An antibody Fv on the helical face of a receiver domain

A phenylalanine on a helix, ringed by leucines, an isoleucine and many charged side chains, gives this binding site its character. The target is a response regulator receiver domain-containing protein from Tepidamorphaceae, and receiver domains of this kind typically relay bacterial signals by accepting a phosphate group. All structures and effects described here were computed with a structure prediction model; nothing was measured, and real binding remains unknown.

Target sequence: MFHVVEDDAAVADALVLMLREFDHEVRSYPDAEEFLREARLAGSDTVIVDLALPGMGGGELVRFLETIADPPRVVVISGEPQGELDRHLEGLPKLPVIRKPVDVEDLRRLF

Starting antibody, heavy chain (HC) and light chain (LC): VH: QVQLQQPGAEVVKPGASVRLSCKASGYTDTRDNINWVKQRPGQGLEWIGNINLRRGSTNHNEKFKSKATLTADTSSSTAYMQLSSLTSDDSAVYYCARPLQFPDFFEYWGQGTTLTVSS VL: DVQMTQSPASLSVSVGETVTITCRASENAPGNVAWYQQKQGKSPQLLVYASLVLGAGVPSRFSGSGSGTQYSLKINSLQSEDFGSYYCQHAKKGRTTFGSGTKLEIK

This is the structural model for those sequences.
């Protein structure tokens, strides 16, 4: 199952549609707080996180997810300049990053 | 409905061993760890360790490494903790607990087993 | 393992007051903190997880906050049912440490 944490409804809807075209089960959340309240993570799940979230930042959510027992697969999406991206991910293990705008080939590489 | 079932009380003699059980029912996940927590009368919570019900992998608090042995029966979704060489210091309530959404935070707790070590 | 230094050990307060309980982690603990309430004779109950998220059914007068090594549980407008013991938890990679606890008593 895929979990999409993205506050831009158009981006979230596009990701959901594309993932479903690959026959994946997917759920979206408008911010980190709703994801933390509502998600039920299984060991095989993937969490796609937009770094530019309102409230709890995407980098903060990624850092938390990397420290739980049996962490899920985490994929970062960003439309930010490379300097901001590097700052958000400082100190984290190397994670898959997809630059916006997201296309089908970017998602295909996750499979 | 997620539930953790523990026996209410156990009375044992010093020097003996005891095996406490925690039966999980309801939703389970491959990342589900059953955690064991000790609480002496009037004292705080001490984490003993955990076991993954499917893999059987364990983590222990170093303090309890020689005292507690954690096992699981996957077919019955039951975790066990064996306490050895019992003394009066082992008299306590022992809880089992498990997560739901995130593996490290304990959403569900058993009612606890009151262990009395008495001659 | 991370040590959690919880304070105060006890508080004597009146209904309607605001209470803050603190825990200091021996290392940075981003999102790795939870808070539990235990009423006398009962199992602990999760109040806050991931440092700031309220558990299901937890009243909004409870809030968690903190960053780095400093974390707090705040109770606004204390109610009579809030008396009991409170414990912070650090958890990372399947390993857990509890704070020593805070007993909250009616003044």
């Amino acid at each position: 199952m895929f979990h999409v944490v993205e506050d831009d409804a158009a981006v979230a809807d596009a990701l959901v549609l594309m993932l479903r075209e690959f026959d994946h089960e997917v759920r979206s959340y408008p911010d980190a707080e709703e994801f933390l309240r509502e998600a039920r993570l299984a060991g095989s799940d993937t969490v796609i996180v937009d770094l530019a979230l309102p409230g709890m930042g995407g980098g903060e959510l990624v850092r938390f997810l990397e420290t739980i027992a049996d962490p899920p697969r985490v994929v970062v999406i960003s439309g930010e300049p490379q300097g901001e991206l590097d700052r958000h991910l400082e100190g984290l293990p190397k994670l898959p990053v997809i630059r916006k705008p997201v296309d089908v080939e970017d998602l295909r590489r996750l499979f | 409905q997620v539930q953790l079932q523990q026996p209410g009380a156990e009375v044992v003699k010093p020097g003996a061993s005891v095996r406490l059980s925690c039966k999980a029912s309801g939703y389970t996940d491959t990342r589900d760890n059953i955690n064991w927590v000790k609480q002496r009368p009037g004292q705080g919570l001490e984490w003993i360790g955990n076991i993954n019900l499917r893999r059987g992998s364990t983590n222990h608090n170093e303090k309890f490494k020689s005292k507690a042995t954690l096992t699981a029966d996957t077919s019955s979704s039951t975790a066990y903790m064996q306490l050895s060489s019992l003394t009066s210091d082992d008299s306590a309530v022992y809880y089992c607990a498990r997560p739901l959404q995130f593996p490290d935070f304990f959403e569900y707790w058993g009612q606890g087993t009151t262990l009395t070590v008495s001659s | 393992d991370v040590q959690m230094t919880q304070s105060p050990a006890s508080l004597s307060v009146s209904v309607g007051e605001t209470v803050t309980i603190t825990c200091r982690a021996s290392e940075n603990a981003p999102g790795n903190v939870a808070w539990y309430q235990q009423k006398q004779g009962k199992s602990p109950q999760l109040l806050v997880y991931a440092s700031l998220v309220l558990g299901a059914g937890v009243p909004s007068r409870f809030s968690g906050s903190g960053s780095g090594t400093q974390y707090s549980l705040k109770i606004n407008s204390l109610q009579s049912e809030d008396f009991g013991s409170y414990y912070c938890q650090h958890a990372k990679k399947g390993r857990t440490t509890f704070g020593s606890g805070t007993k909250l008593e009616i003044k």

Residues are numbered sequentially along each chain. The phenylalanine is target F64. Around it lie L36, L41 and I68, with E33, R37, R40, E60, R63 and E66 adding charge. In the starting model, HC F102 and F105 and LC A50 packed against F64. HC Q101 and D104 hydrogen-bonded to target backbone, as did LC Y49 and K93, while LC N32 bonded to T67. LC L52 and V53 covered E33, L36 and R37. Each variant below carried one mutation and was compared with the current lead, at first this starting antibody.

1. The first variant, HC N33H, was predicted to leave binding about unchanged, so the starting antibody remained the current lead. N33, in CDR-H1, had no lasting contact with the target. The histidine that replaced it only grazed target D70, which probably explains why so little changed.

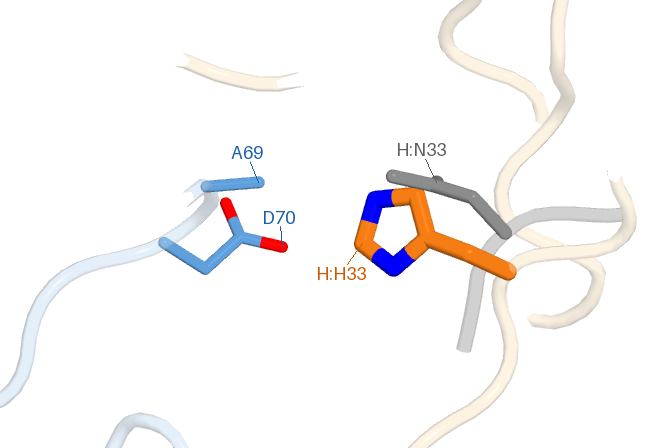
HC N33H near target A69 and D70, with the old side chain in gray, the new one in orange and the target's residues in blue. Here and below, any dashes link polar atoms that lie close in one sampled model; a bond that most other predictions lack is treated as absent in the text.

2. Next came LC N32D, in CDR-L1, and it was predicted to weaken binding greatly; the current lead stayed in place. N32 had hydrogen-bonded to target T67. The aspartate could not be placed reliably in the model. Since the two side chains are almost the same size, the added negative charge is the likelier problem.

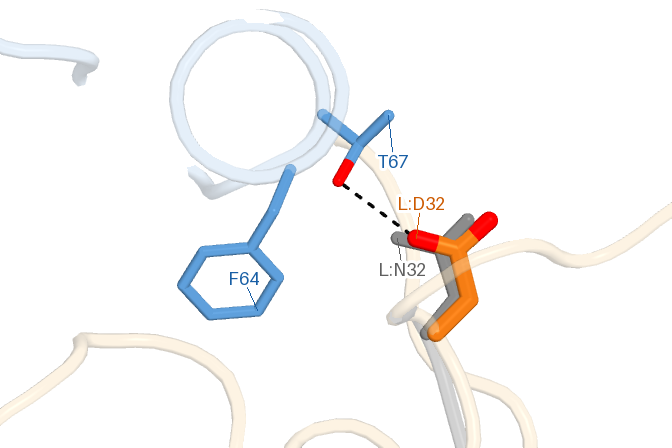
LC N32D near target F64 and T67.

3. LC G94L, in CDR-L3, was predicted to strengthen binding and became the current lead. Glycine, with no side chain, had only brushed target A69, whereas leucine packed against it. Added hydrophobic contact is a plausible reason. Elsewhere, HC Q101 gave up its bond to the backbone of R37 but packed on R40, and HC F102 reached I68.

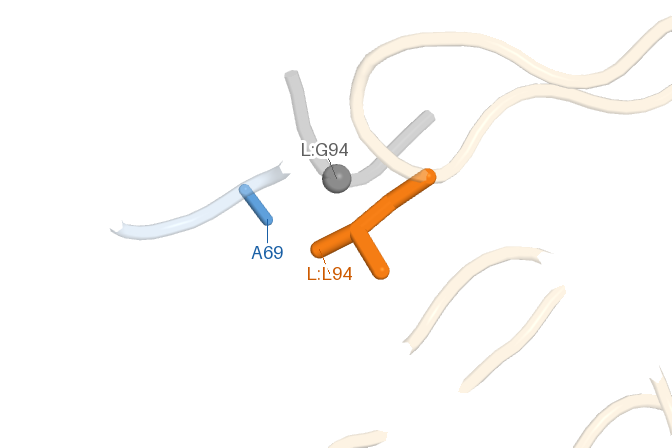
LC G94L beside target A69.

4. HC P103L, in CDR-H3, was also predicted to strengthen binding, and it was carried forward with G94L. Proline had rested on target A69; leucine packed on F64 instead, probably a better use of a larger hydrophobic side chain. The neighborhood shifted too. HC F102 left F64 for A39 and L41, LC V53 touched E33, and the backbone bonds from HC Q101 to A39 and from LC Y49 to L36 disappeared.

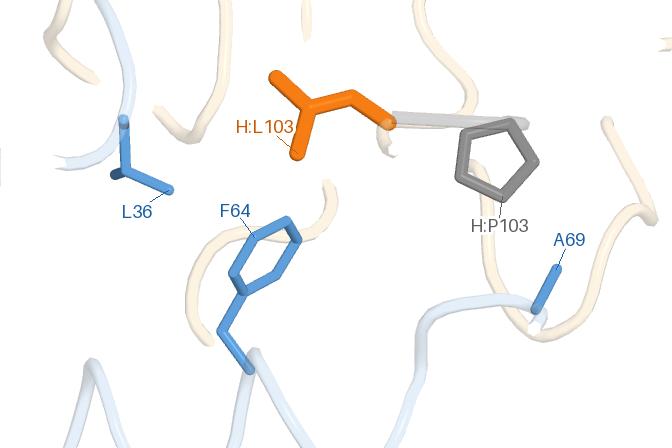
HC P103L near target L36, F64 and A69.

5. LC V53Q, in CDR-L2, was predicted to weaken binding severely, and the current lead was kept. V53 had packed on target E33 and L36. The model gave glutamine no dependable position, so its contacts cannot be read. Its polar amide may suit the hydrophobic L36 poorly.

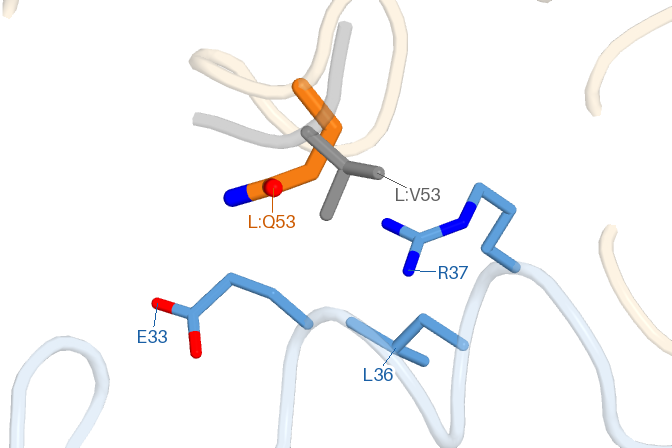
LC V53Q near target E33, L36 and R37.

6. For HC Q101G, in CDR-H3, the prediction was again much weaker binding, and the mutation was dropped. Q101 had made only light contact with target A39 and R40, and glycine made none that lasted. LC V53 also lost L36, although LC N32 gained packing on T67. Glycine offers no side chain and makes a loop more flexible, which may account for part of the loss; the modest contacts alone do not explain its size.

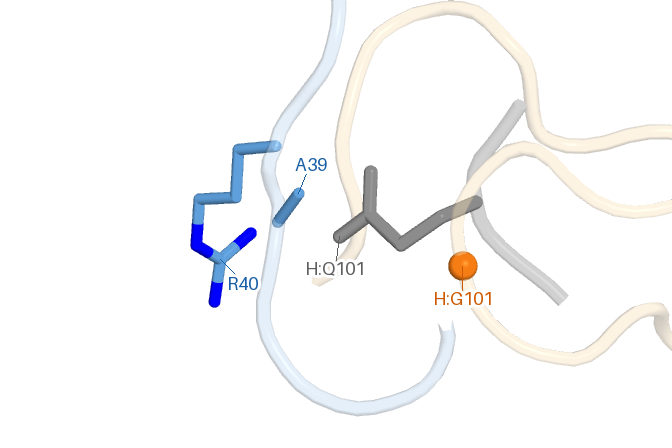
HC Q101G near target A39 and R40.

7. LC V53S returned to CDR-L2 and was predicted to weaken binding by a wide margin, leaving the current lead unchanged. Where valine had packed on target E33 and L36, serine had no trustworthy placement. It is smaller and more polar than valine, so it probably offers L36 less hydrophobic cover.

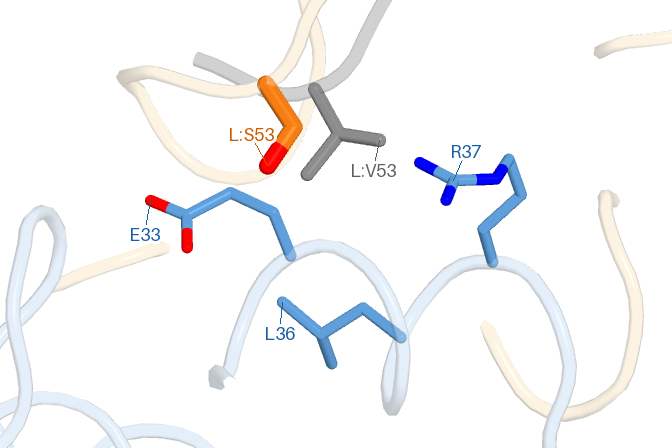
LC V53S near target E33, L36 and R37.

8. HC F105K, in CDR-H3, was predicted to weaken binding heavily, and it was not kept. F105 had packed on target F64, one aromatic ring against another. The model could not settle where the lysine belonged. A charged, flexible chain is likely a poor substitute for a ring beside F64.

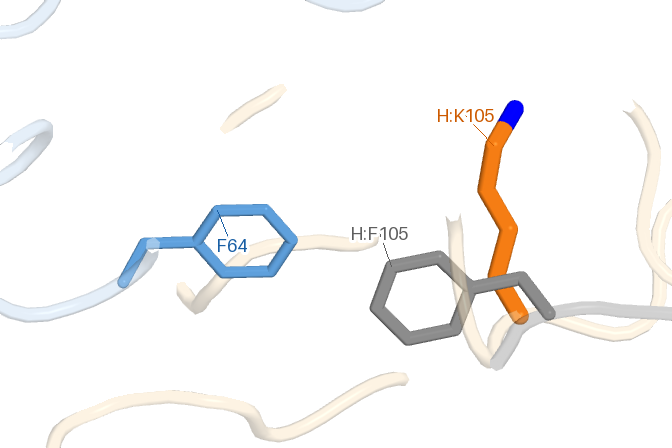
HC F105K beside target F64.

9. In CDR-L2, LC L52F was predicted to weaken binding strongly, so L52 stayed in the current lead. Leucine had packed on target E33 and M56; phenylalanine held no stable contact with either. The larger, rigid ring probably did not fit the space leucine had filled, even though both side chains are hydrophobic.

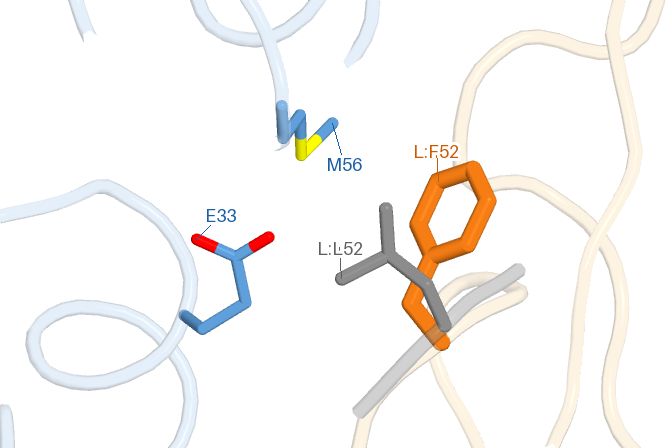
LC L52F near target E33 and M56.

10. With LC V53Y, binding was once more predicted to weaken greatly, and valine was retained. This time the new side chain was well placed. Tyrosine kept valine's contacts with target E33 and L36 and added M56. However, LC L52 lost E33 and LC P30 lost R63, while LC N32 gained packing on T67. The tyrosine's bulk may have disturbed its neighbors, so more contact at one position did not mean a better interface.

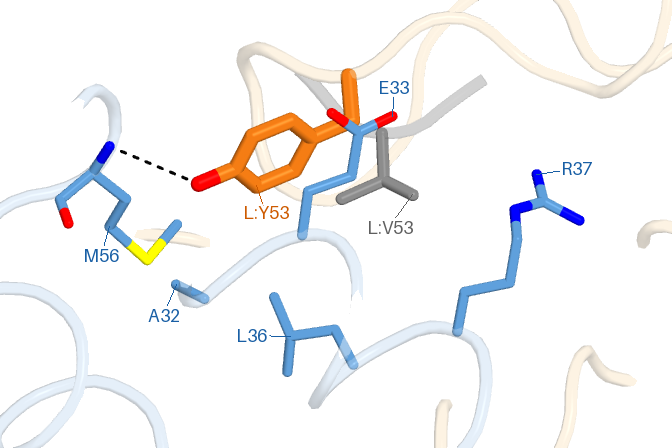
LC V53Y near target E33, L36 and M56.

11. LC L54F, also in CDR-L2, was predicted to weaken binding sharply and was set aside. L54 had no lasting target contact, and the phenylalanine could not be positioned with confidence. The contacts therefore do not explain the loss. An indirect effect of the larger side chain on the loop is possible, but nothing here demonstrates it.

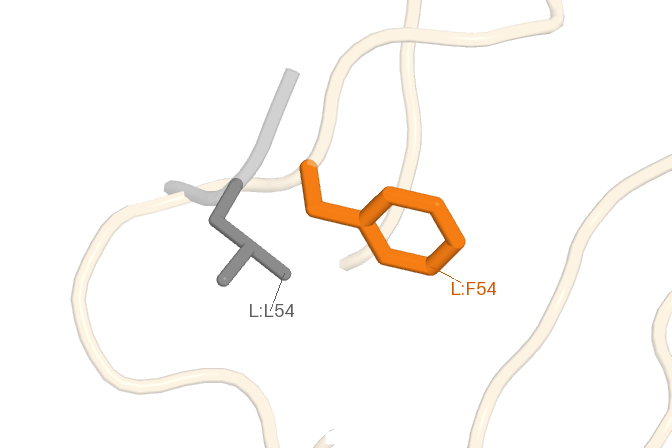
LC L54F, with no target residue close enough to be drawn.

12. LC N32I was predicted to weaken binding by a large amount, and asparagine stayed in the current lead. N32 had hydrogen-bonded to target T67. Isoleucine packed on both F64 and T67, but its side chain cannot form hydrogen bonds, which may have cost more than the packing gained. LC P30 also lost R63.

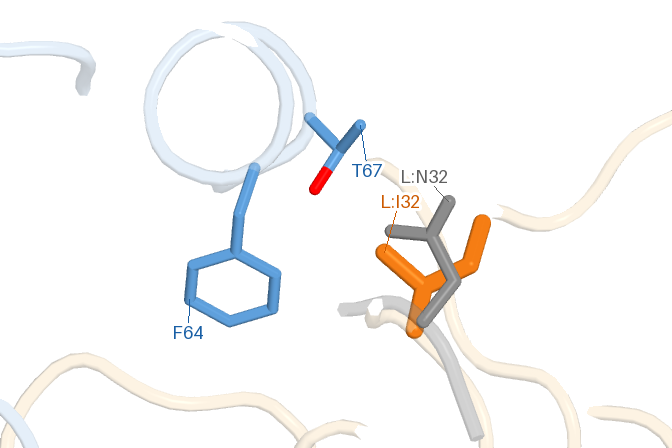
LC N32I near target F64 and T67.

13. HC F105V was predicted to weaken binding considerably, and the current lead did not change. F105 had packed on target F64, but valine held no firm contact. LC N32 and A50 moved onto F64, yet LC V53 lost L36. Valine is hydrophobic but smaller and not aromatic, so it probably could not fill the phenylalanine's place.

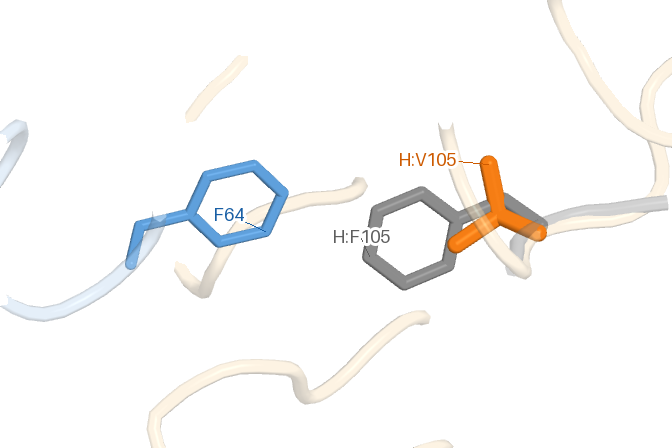
HC F105V beside target F64.

14. Another phenylalanine in CDR-H3 was replaced in HC F102I, and binding was predicted to weaken greatly; F102 was kept. It had packed on target F35, A39, L41 and I68, a broad hydrophobic set. The isoleucine had no reliable position in the model. Its smaller, non-aromatic side chain likely cannot cover the same surface.

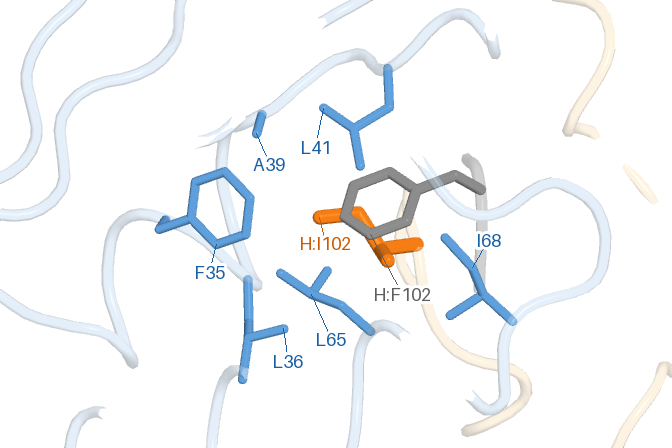
HC F102I near target F35, A39, L41 and I68.

15. HC D104P was predicted to leave binding about the same and was not carried forward. By this stage D104 only skimmed target T67, I68 and A69. Proline packed on F64, and HC Q101 gained a hydrogen bond to the backbone of L41, but LC K93 lost its bond to the backbone of E66. These gains and losses may have roughly balanced.

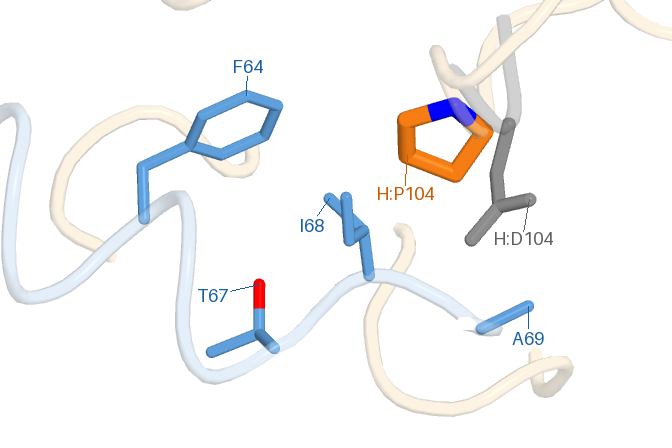
HC D104P near target F64, T67, I68 and A69.

16. LC G31S, in CDR-L1, was predicted to strengthen binding and became the current lead, joining G94L and P103L. Glycine had barely met target E60 and F64. Serine bonded to E60 through both its backbone and its side chain, and also packed there. The new hydroxyl, a small polar group beside a charged one, is a likely reason. LC P30 gained packing on F64 and T67. LC N32 exchanged its bond to T67 for packing on F64, so that bond was not essential in this setting.

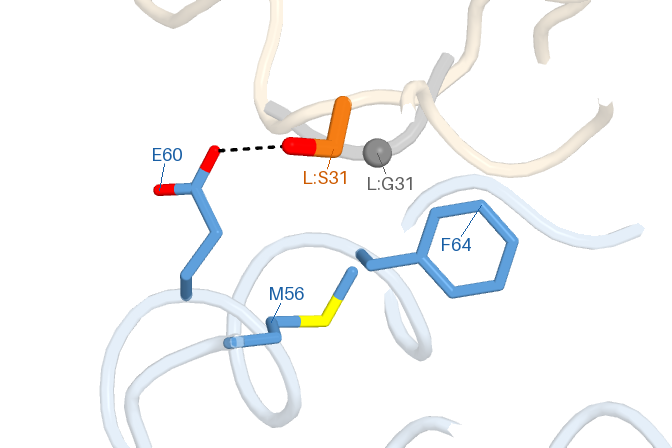
LC G31S near target M56, E60 and F64.

17. HC D29Y, in CDR-H1, was predicted to make no real difference, and aspartate remained. D29 had formed a salt bridge with target R40; tyrosine packed on the same arginine. An aromatic ring can lie well against arginine, which may have made up for the lost charge pairing.

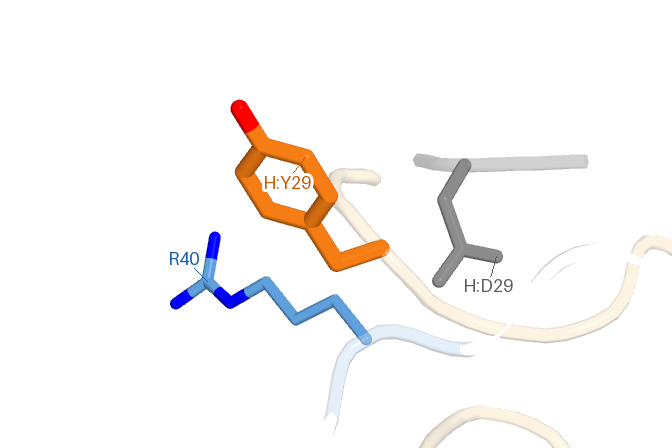
HC D29Y beside target R40.

18. HC Y27R, also in CDR-H1, was predicted to leave binding essentially level, so the current lead stood. Neither tyrosine nor arginine held a lasting target contact. HC R31 gained a bond to the backbone of D70, and HC Q101 gained one to the backbone of L41, but these additions brought no predicted benefit.

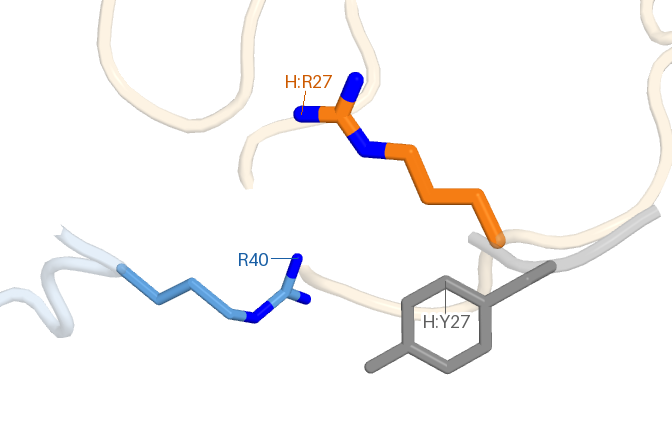
HC Y27R near target R40.

The best design overall carried LC G94L, HC P103L and LC G31S, and its binding was predicted to be far stronger than that of the starting antibody.

Final antibody, HC and LC: VH: QVQLQQPGAEVVKPGASVRLSCKASGYTDTRDNINWVKQRPGQGLEWIGNINLRRGSTNHNEKFKSKATLTADTSSSTAYMQLSSLTSDDSAVYYCARPLQFLDFFEYWGQGTTLTVSS VL: DVQMTQSPASLSVSVGETVTITCRASENAPSNVAWYQQKQGKSPQLLVYASLVLGAGVPSRFSGSGSGTQYSLKINSLQSEDFGSYYCQHAKKLRTTFGSGTKLEIK

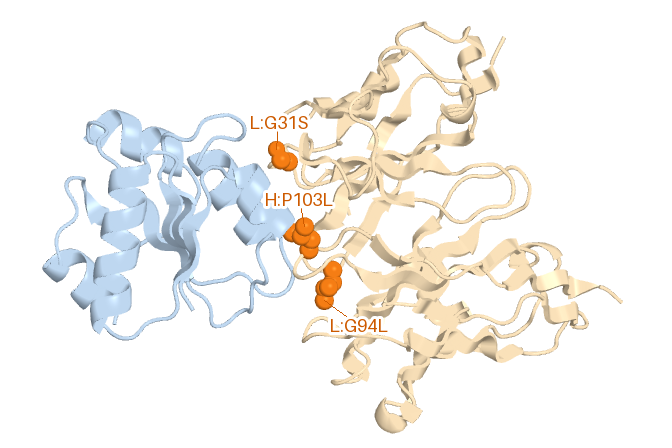
The whole final complex, with the target in pale blue, the antibody in pale orange and the side chains that differ from the start as orange spheres.

For this target, the predictions favor a hydrophobic center with polar contacts around it. HC F102 and F105 carry much of that center. F102 covers F35, L36, A39, L41 and I68, while F105 meets F64. Isoleucine at F102, and lysine or valine at F105, were all predicted to be costly, so large aromatic side chains look best there. Leucine at HC 103 adds packing on F64, and leucine at LC 94 covers A69.

In CDR-L2, the predictions favor V53 as it is: smaller, polar and bulkier replacements all fared badly. Phenylalanine is best avoided at L52 and L54, though the reason at L54 is unclear. In CDR-L1, serine at position 31 suits E60. N32 should stay, since aspartate and isoleucine both looked harmful, but its exact role is unsettled because its bond to T67 was absent from the final model. HC Q101 should not become glycine; other choices there were not tried.

HC N33, D104, D29 and Y27 tolerated the single changes tested, so they are less likely to decide binding. LC K93, which bonds to the backbone of E66, T67 and I68 in the final model, was never varied, and its importance remains an open question.